# Point mutations in a minibinder against a dinitrogenase cofactor biosynthesis domain

Target sequence: MKILVTTEGENLQAQLDVRFGRAKNFLVYSTDTMKWNIVDNQDNQDAGHGAGVSSAQKVVDLGVTAVVSGHFGPKAYEVLSAAKIMMFSTSDCTVEEAIDRHRNGKLPLVTTPKEPQSH

Starting binder sequence: SEFLDFEKGFLELIKKYGLDNEDPTFIELAPYAGYSLFVFEGIKDPKEIFKRAAKILKKQFPDFDPEKMKAIIDIALEQLKKLLIKKLLKELQ

Structure prediction before any mutation:
């Protein structure tokens, strides 16, 4: 099973990026082999409208079964959901911690899209 | 971990009932739907968990055999019932 984690960096010790659509990188982790690779998403990091849909389509093309991030926009949620990809939410951790949280059932399944938080 | 014990029991029953030839992605993700409703949404009624898990999984896996989907969700519910009973027995000590 392949799990995708959105990240600011390029390894398991990098921070989770809570922004799904504008995340800098995707870390794709195989639970069967414990191997991983990085997929660049920087073309969506600074995009105007549509970053969520573009990022979601890229994730679909990677053939992952689950995504761990922090926030999923409504359009990204629709694309990932239609592609049979389950979404999980976490924050304030490394990629390795996010994977461990997911593997231990500590992360809520995202079942409805949420509006971006205002700050 | 509590989830890993739940998942192990689920997978043992999947194998026992000959459902281990089904879509491995569905088998790996189905227990997360039921467990998340139980643990994070606080839903304890088995009928409500079944209804909501079926809705989530049907949306994610529209081509999956609906009768096999029901059987697999029922197996997850059996393991969630065991978890609930274990928690209640600890509280009664």
């Amino acid at each position: 099973m392949k799990i995708l984690v959105t990240t600011e960096g390029e390894n398991l010790q990098a921070q989770l990026d809570v922004r799904f659509g504008r995340a800098k990188n995707f870390l794709v982790y195989s639970t069967d082999t414990m191997k991983w690779n990085i997929v660049d998403n920087q073309d969506n990091q600074d995009a105007g409208h549509g970053a969520g849909v573009s990022s979601a389509q890229k994730v679909v093309d990677l053939g992952v079964t689950a995504v761990v991030s922090g926030h999923f926009g409504p359009k990204a949620y629709e694309v990932l959901s239609a592609a049979k990809i389950m979404m999980f939410s976490t924050s304030d951790c490394t990629v390795e911690e996010a994977i461990d949280r997911h593997r231990n059932g500590k992360l809520p399944l995202v079942t409805t899209p949420k509006e971006p938080q205002s700050h | 971990s509590e989830f890993l014990d739940f998942e192990k029991g689920f997978l043992e029953l999947i194998k026992k009932y000959g459902l281990d030839n089904e879509d491995p992605t569905f088998i790996e993700l189905a227990p997360y739907a039921g467990y998340s409703l139980f643990v994070f949404e606080g839903i304890k009624d088995p009928k409500e968990i079944f209804k909501r898990a079926a809705k989530i999984l049907k949306k994610q896996f529209p081509d999956f055999d609906p009768e096999k989907m029901k059987a697999i969700i029922d197996i997850a519910l059996e393991q969630l019932k065991k978890l609930l009973i274990k928690k209640l027995l600890k509280e009664l000590q």

The target is a bacterial dinitrogenase iron-molybdenum cofactor biosynthesis domain-containing protein, or one domain of it, and the binder is a helical design of 93 residues. The site centres on the target strand bearing M86 and F88, the preceding K84–I85 loop, and a stretch that leaves a helix at H102–N104 and continues as a loop to T111.

In the starting design, binder helix 1 meets target N104 and G105, helix 2 spans the strand and the K106–L109 segment, and helix 3 and its following loop reach target K84–M86, L109 and T111. All structures and binding outcomes described here are predicted by computation, and none has been measured. Each mutant is made from the running best, initially the starting design, and compared with it.

## Mutant 1: Q60Y

Q60Y, in binder helix 3, is predicted to weaken binding. The glutamine hydrogen-bonds to the backbone of target I85 and rests against M86. With tyrosine, the binder cannot be placed reliably on the target, so the contacts do not reveal why the ring is unfavorable in this sequence.

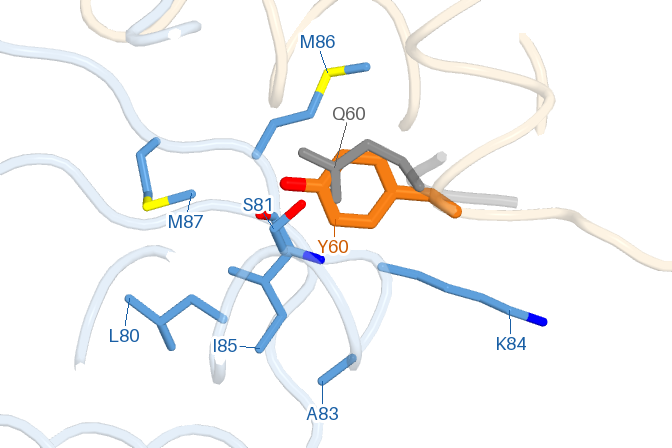
Q60Y near target K84, I85 and M86, with the old side chain in gray, the new one in orange and target residues in blue. Dashes in these pictures mark polar contacts in a single prediction; the description keeps to bonds found in a majority of the models.

## Mutant 2: Q60K

Q60K, at the same position, is predicted to be deleterious. It replaces the neutral amide beside target I85 and M86 with a positive charge, and no dependable binding geometry emerges. Repulsion from nearby target K84 is one possible cause.

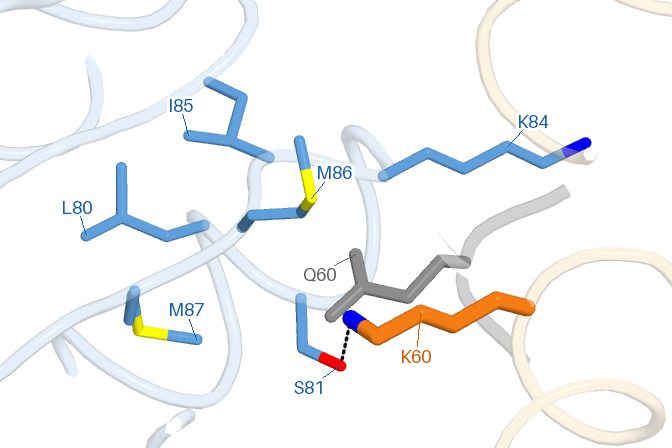
Q60K beside target S81, K84, I85 and M86.

## Mutant 3: F40H

With F40H, in helix 2, predicted binding is weaker. The phenylalanine lies against target K106, L107 and P108, whereas the mutant's placement is uncertain. The smaller, more polar imidazole is probably a poorer match for the nonpolar surfaces of this loop.

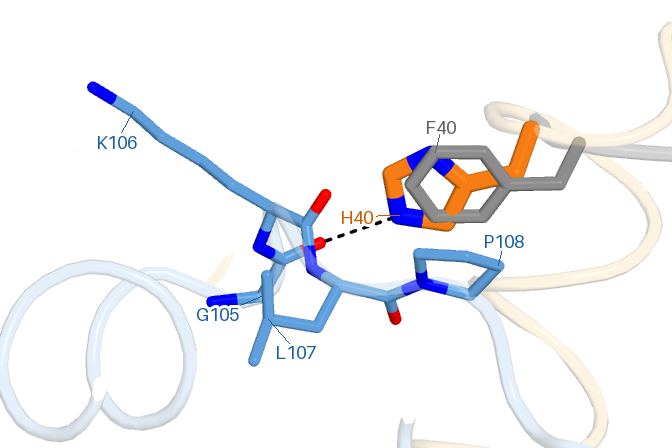
F40H and the target loop from G105 to P108.

## Mutant 4: F3Y

The predicted effect of F3Y, in helix 1, is negative. The original ring covers target N104 and G105, where glycine's lack of a side chain allows a close approach to the backbone. The added hydroxyl may be hard to accommodate there, although the mutant complex is too poorly defined to show this.

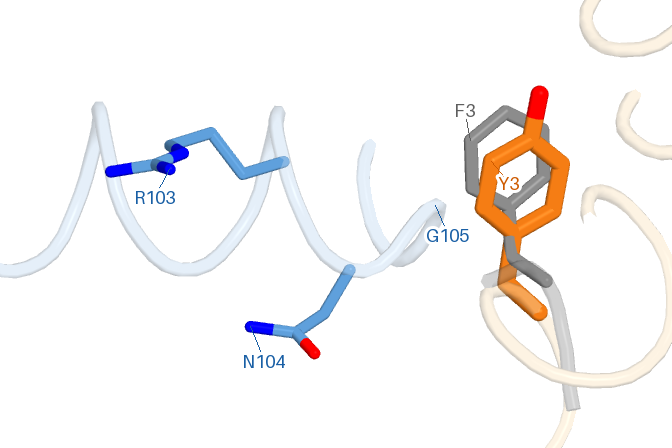
F3Y next to target R103, N104 and G105.

## Mutant 5: F40E

F40E, in helix 2, is predicted to weaken binding. It removes the ring that meets target K106–P108, and the binder has no convincing docked position. Glutamate could in principle pair with target K106, but this result and that of F40H suggest that nonpolar packing matters more here.

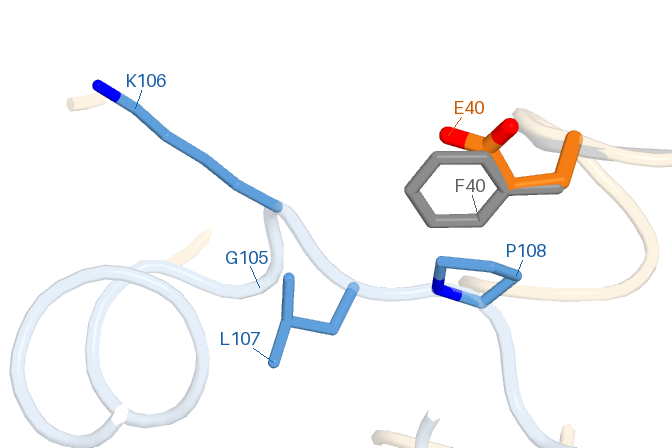
F40E overlaid on the earlier design's pose, with target K106, L107 and P108.

## Mutant 6: Y32R

Y32R, in helix 2, is predicted to strengthen binding. The tyrosine sits against target F88 and H102 and hydrogen-bonds to the H102 backbone. Arginine retains the F88 contact and the hydrogen bond, while giving up the packing against H102.

No contact is added, so the reason must be inferred. A long, flexible side chain ending in guanidinium may reach the backbone with better geometry, and its positive charge may interact favorably with the ring of target F88. The Y32R design becomes the running best.

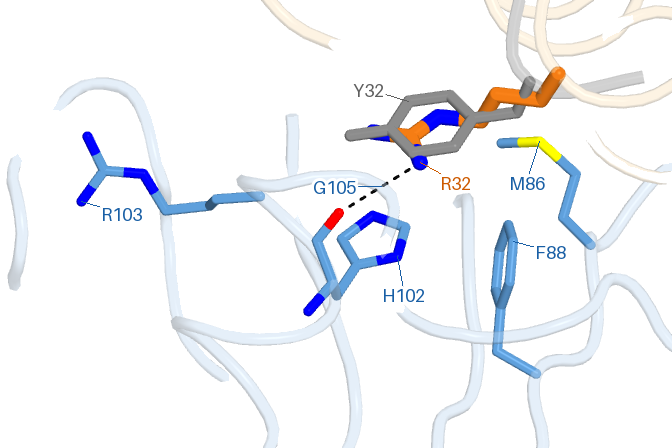
Y32R among target M86, F88 and H102.

## Mutant 7: E28D

Predicted binding is weaker with E28D, in helix 2. In the running best, the glutamate touches target M1 and M86; aspartate, one methylene shorter, reaches only M1. Binder I56 gains a contact with target L109, but this apparently does not make up for the lost reach to the strand.

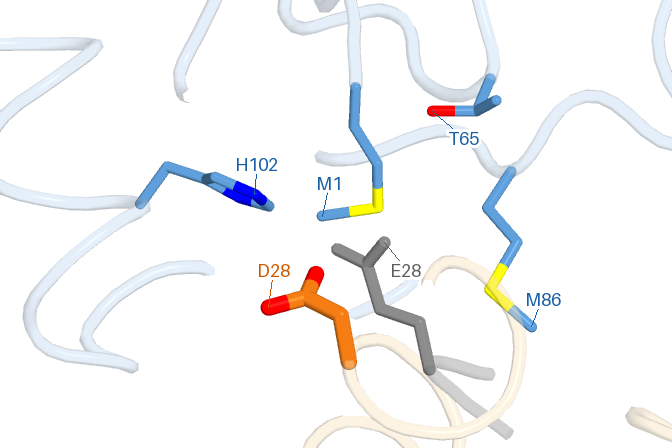
E28D with target M1, T65 and M86.

## Mutant 8: F3Q

F3Q, in helix 1, is predicted to be strongly deleterious. A flexible amide replaces the flat ring over target N104 and G105, and the binding mode becomes uncertain. The ability to form hydrogen bonds seems a poor substitute for a broad nonpolar face at this turn.

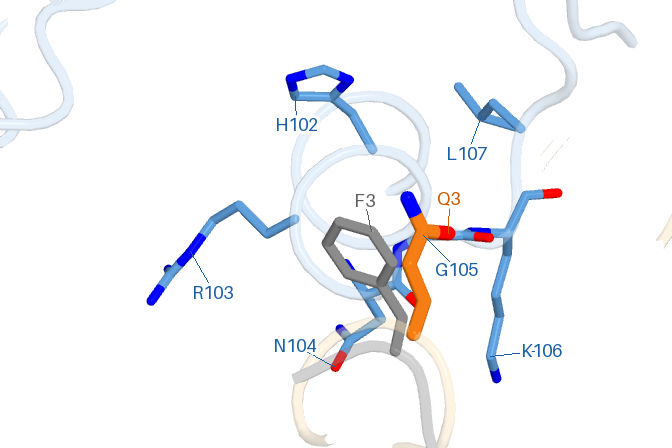
F3Q overlaid on the earlier design's pose, with target H102 through L107.

## Mutant 9: A33K

A33K, in helix 2, has a large negative predicted effect. The alanine only grazes target L109, and the lysine mutant yields no trustworthy complex. A light contact need not mean spare room: a long, charged side chain may crowd the leucine or become partly buried without a partner.

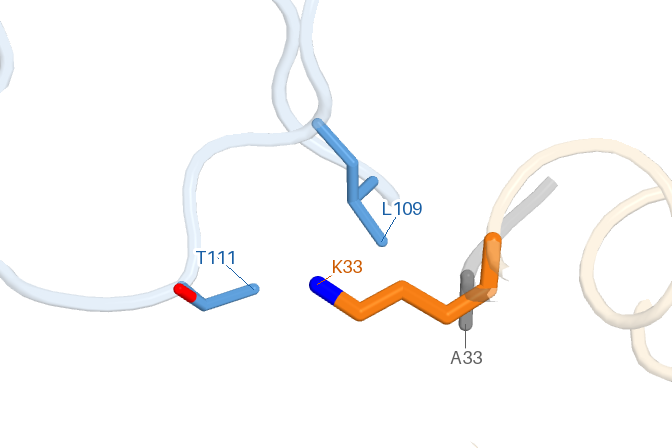
A33K near target L109 and T111.

## Mutant 10: L4F

L4F, in helix 1, is predicted to weaken binding. The leucine makes marginal contact with target R103 and N104, and the larger phenylalanine forms no persistent contact with the target. The extra bulk thus adds no interface, though so small a change in contacts does not fully explain the loss.

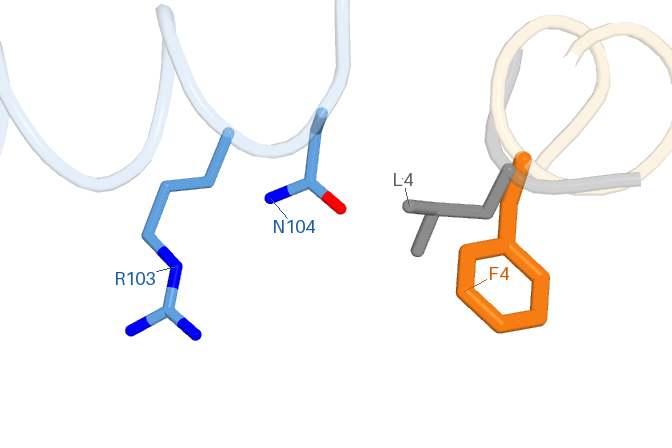
L4F beside target R103 and N104.

## Mutant 11: F61E

With F61E, in the loop after helix 3, predicted binding is much weaker. The phenylalanine leans on target K84, and the glutamate mutant cannot be positioned with confidence. Lysine has a long hydrocarbon stem as well as a charged tip, and covering that stem may be worth more here than offering an opposite charge.

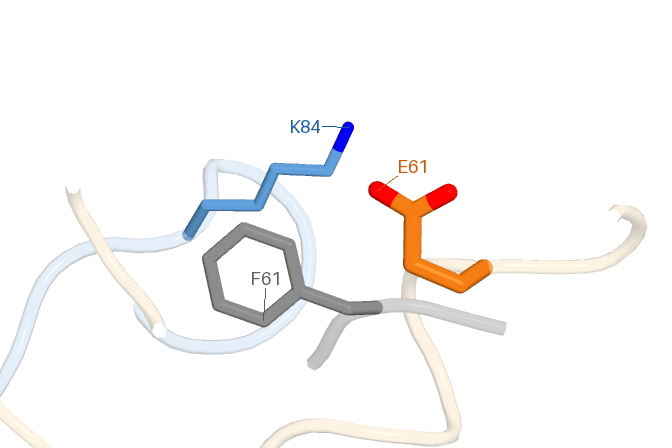
F61E overlaid on the earlier design's pose, with target K84.

## Mutant 12: R32M

R32M, in helix 2, is predicted to weaken binding greatly. The arginine both contacts target F88 and hydrogen-bonds to the H102 backbone, while the mutant has no well-defined bound arrangement. Methionine could suit an aromatic neighbor, but its side chain cannot donate a hydrogen bond, which suggests that packing alone is insufficient.

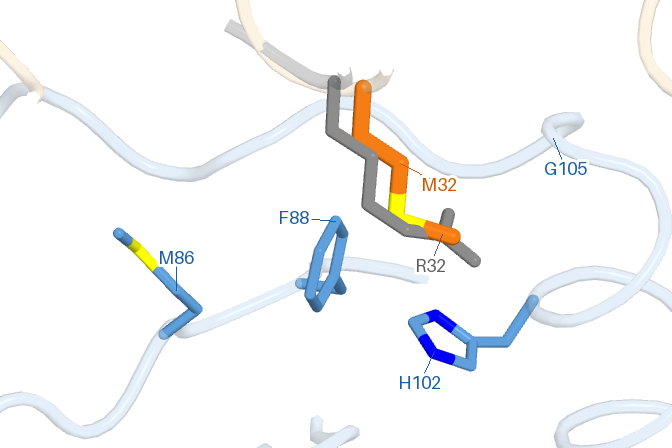
R32M with target M86, F88 and H102.

## Mutant 13: R32D

The predicted effect of R32D is strongly negative. Aspartate is probably too short to bridge target F88 and H102 as arginine does, and its carboxylate is an unfavorable partner for a backbone carbonyl or an aromatic face. Its own contacts cannot be assigned reliably.

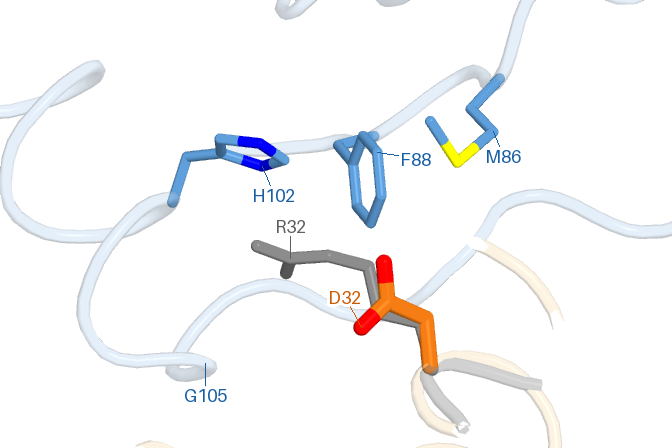
R32D overlaid on the earlier design's pose, with target F88 and H102.

## Mutant 14: R32Q

Predicted binding is far weaker with R32Q. The arginine's contacts with target F88 and H102 give way to an unresolved interface. Glutamine can donate a hydrogen bond, but it is shorter and uncharged. Taken together, the variants at this position suggest that reach, a donor group and perhaps positive charge act in combination, and R32 is retained.

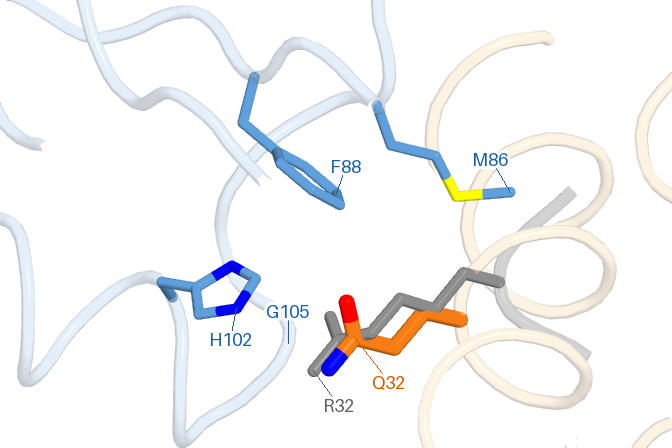
R32Q near target F88, H102 and G105.

## Mutant 15: Q60Y

Q60Y, in helix 3 and now in the presence of R32, is predicted to strengthen binding greatly. In the running best, the glutamine touches target S81 and hydrogen-bonds to the I85 backbone. Tyrosine preserves that bond and lies across target S81, K84, I85 and M86. Binder T25 also gains a contact with target K84. The benefit plausibly comes from covering more surface while keeping the polar anchor.

The same mutation is predicted to be deleterious in mutant 1, where the only difference is tyrosine at binder position 32. R32 may seat the binder in a way that lets Y60 fit, so a mutation rejected in one background can merit another test in a new one. The design with Y32R and Q60Y becomes the running best.

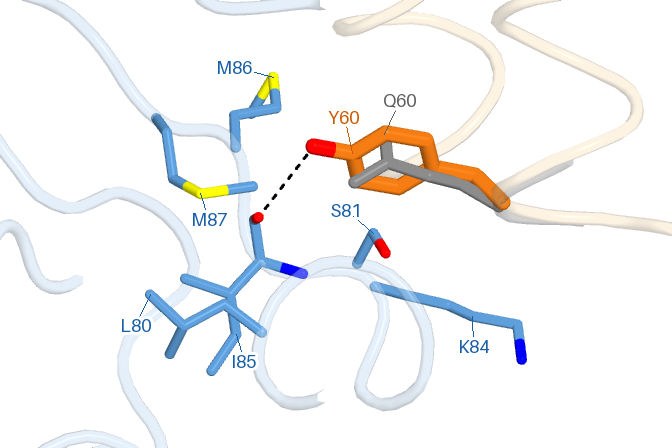
Q60Y alongside target S81, K84, I85 and M86.

## Mutant 16: Y60W

Y60W is predicted to be highly deleterious. Tryptophan still contacts target S81, K84, I85 and M86, but the hydrogen bond to the I85 backbone disappears. A salt bridge between binder K59 and target E78 is also lost, while binder S1 gains a contact with target N104. Aromatic coverage alone appears inadequate, and the bulkier indole may shift the helix enough to disrupt the neighboring ion pair.

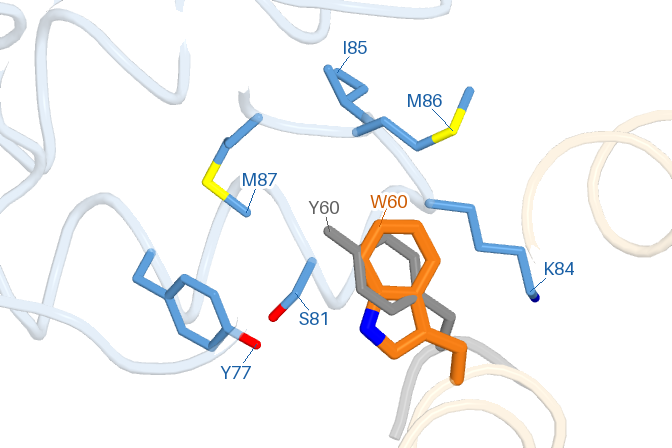
Y60W with target Y77, S81 and K84 through M87.

## Mutant 17: F3N

With F3N, in helix 1, predicted binding is much weaker. The ring over target N104 and G105 is exchanged for a short amide, and the binder's position is unreliable even with R32 and Y60 present. Along with F3Y and F3Q, this points to a preference for a wholly nonpolar ring.

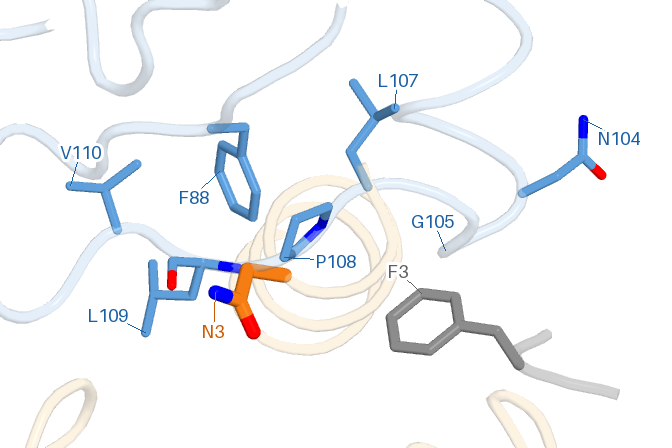
F3N overlaid on the earlier design's pose, with target N104, G105 and L107.

## Mutant 18: P31M

With P31M, in helix 2, predicted binding is stronger. Neither proline nor methionine makes sustained contact with the target, but a salt bridge appears between binder E7 and target R103. The effect is presumably indirect. Proline lacks a backbone NH and can distort a helix, so replacing it may change the helix's shape or the binder's internal packing and bring E7 within reach. P31M is carried forward.

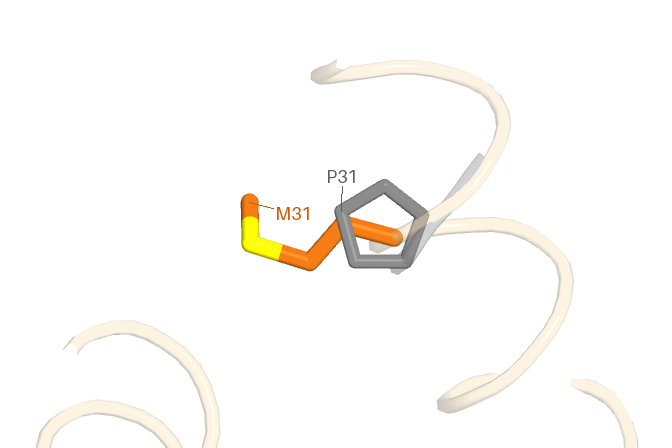
P31M in the binder, with no target residue near enough to be drawn.

## The final design

The overall best design carries P31M, Y32R and Q60Y. Its predicted binding is far stronger than that of the starting design, and its interface is modelled with confidence.

Final binder sequence: SEFLDFEKGFLELIKKYGLDNEDPTFIELAMRAGYSLFVFEGIKDPKEIFKRAAKILKKYFPDFDPEKMKAIIDIALEQLKKLLIKKLLKELQ

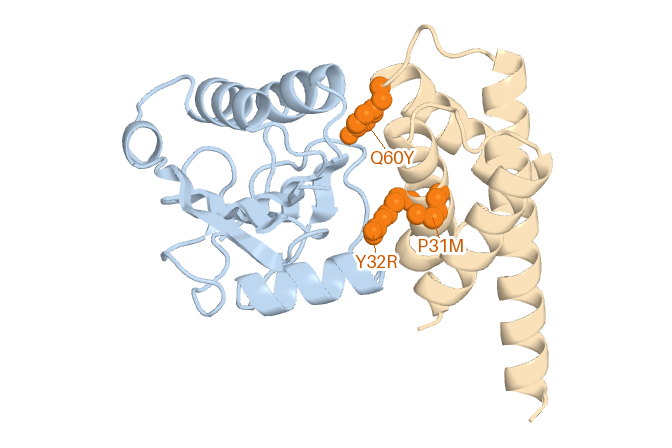
The whole final complex, with the target in pale blue, the binder in pale orange and the side chains that differ from the start as orange spheres.

## What this target wants from a binder

The predictions favor two anchors that combine packing with a hydrogen bond to the target backbone. Arginine at binder position 32 engages target F88 and H102. Tyrosine at position 60 covers target S81 and K84–M86 and bonds to I85, although its predicted benefit appears only once R32 is present.

Around these anchors, the predictions favor phenylalanine at binder positions 3, 40 and 61, against target N104–G105, K106–P108 and K84, respectively. They also prefer glutamate to aspartate at position 28, alanine to lysine at 33, leucine to phenylalanine at 4, and methionine to proline at the noncontacting position 31. The final model includes salt bridges from binder E7 and K59 to target R103 and E78, packing by binder L29 and I56, and a hydrogen bond from binder S36 to the target L109 backbone, none of them tested by direct mutation.

The predictions disfavor polar or charged replacements for the three phenylalanines, even beside a target lysine. They also argue against methionine, aspartate or glutamine at position 32, and against extra bulk at position 60 that sacrifices the backbone hydrogen bond.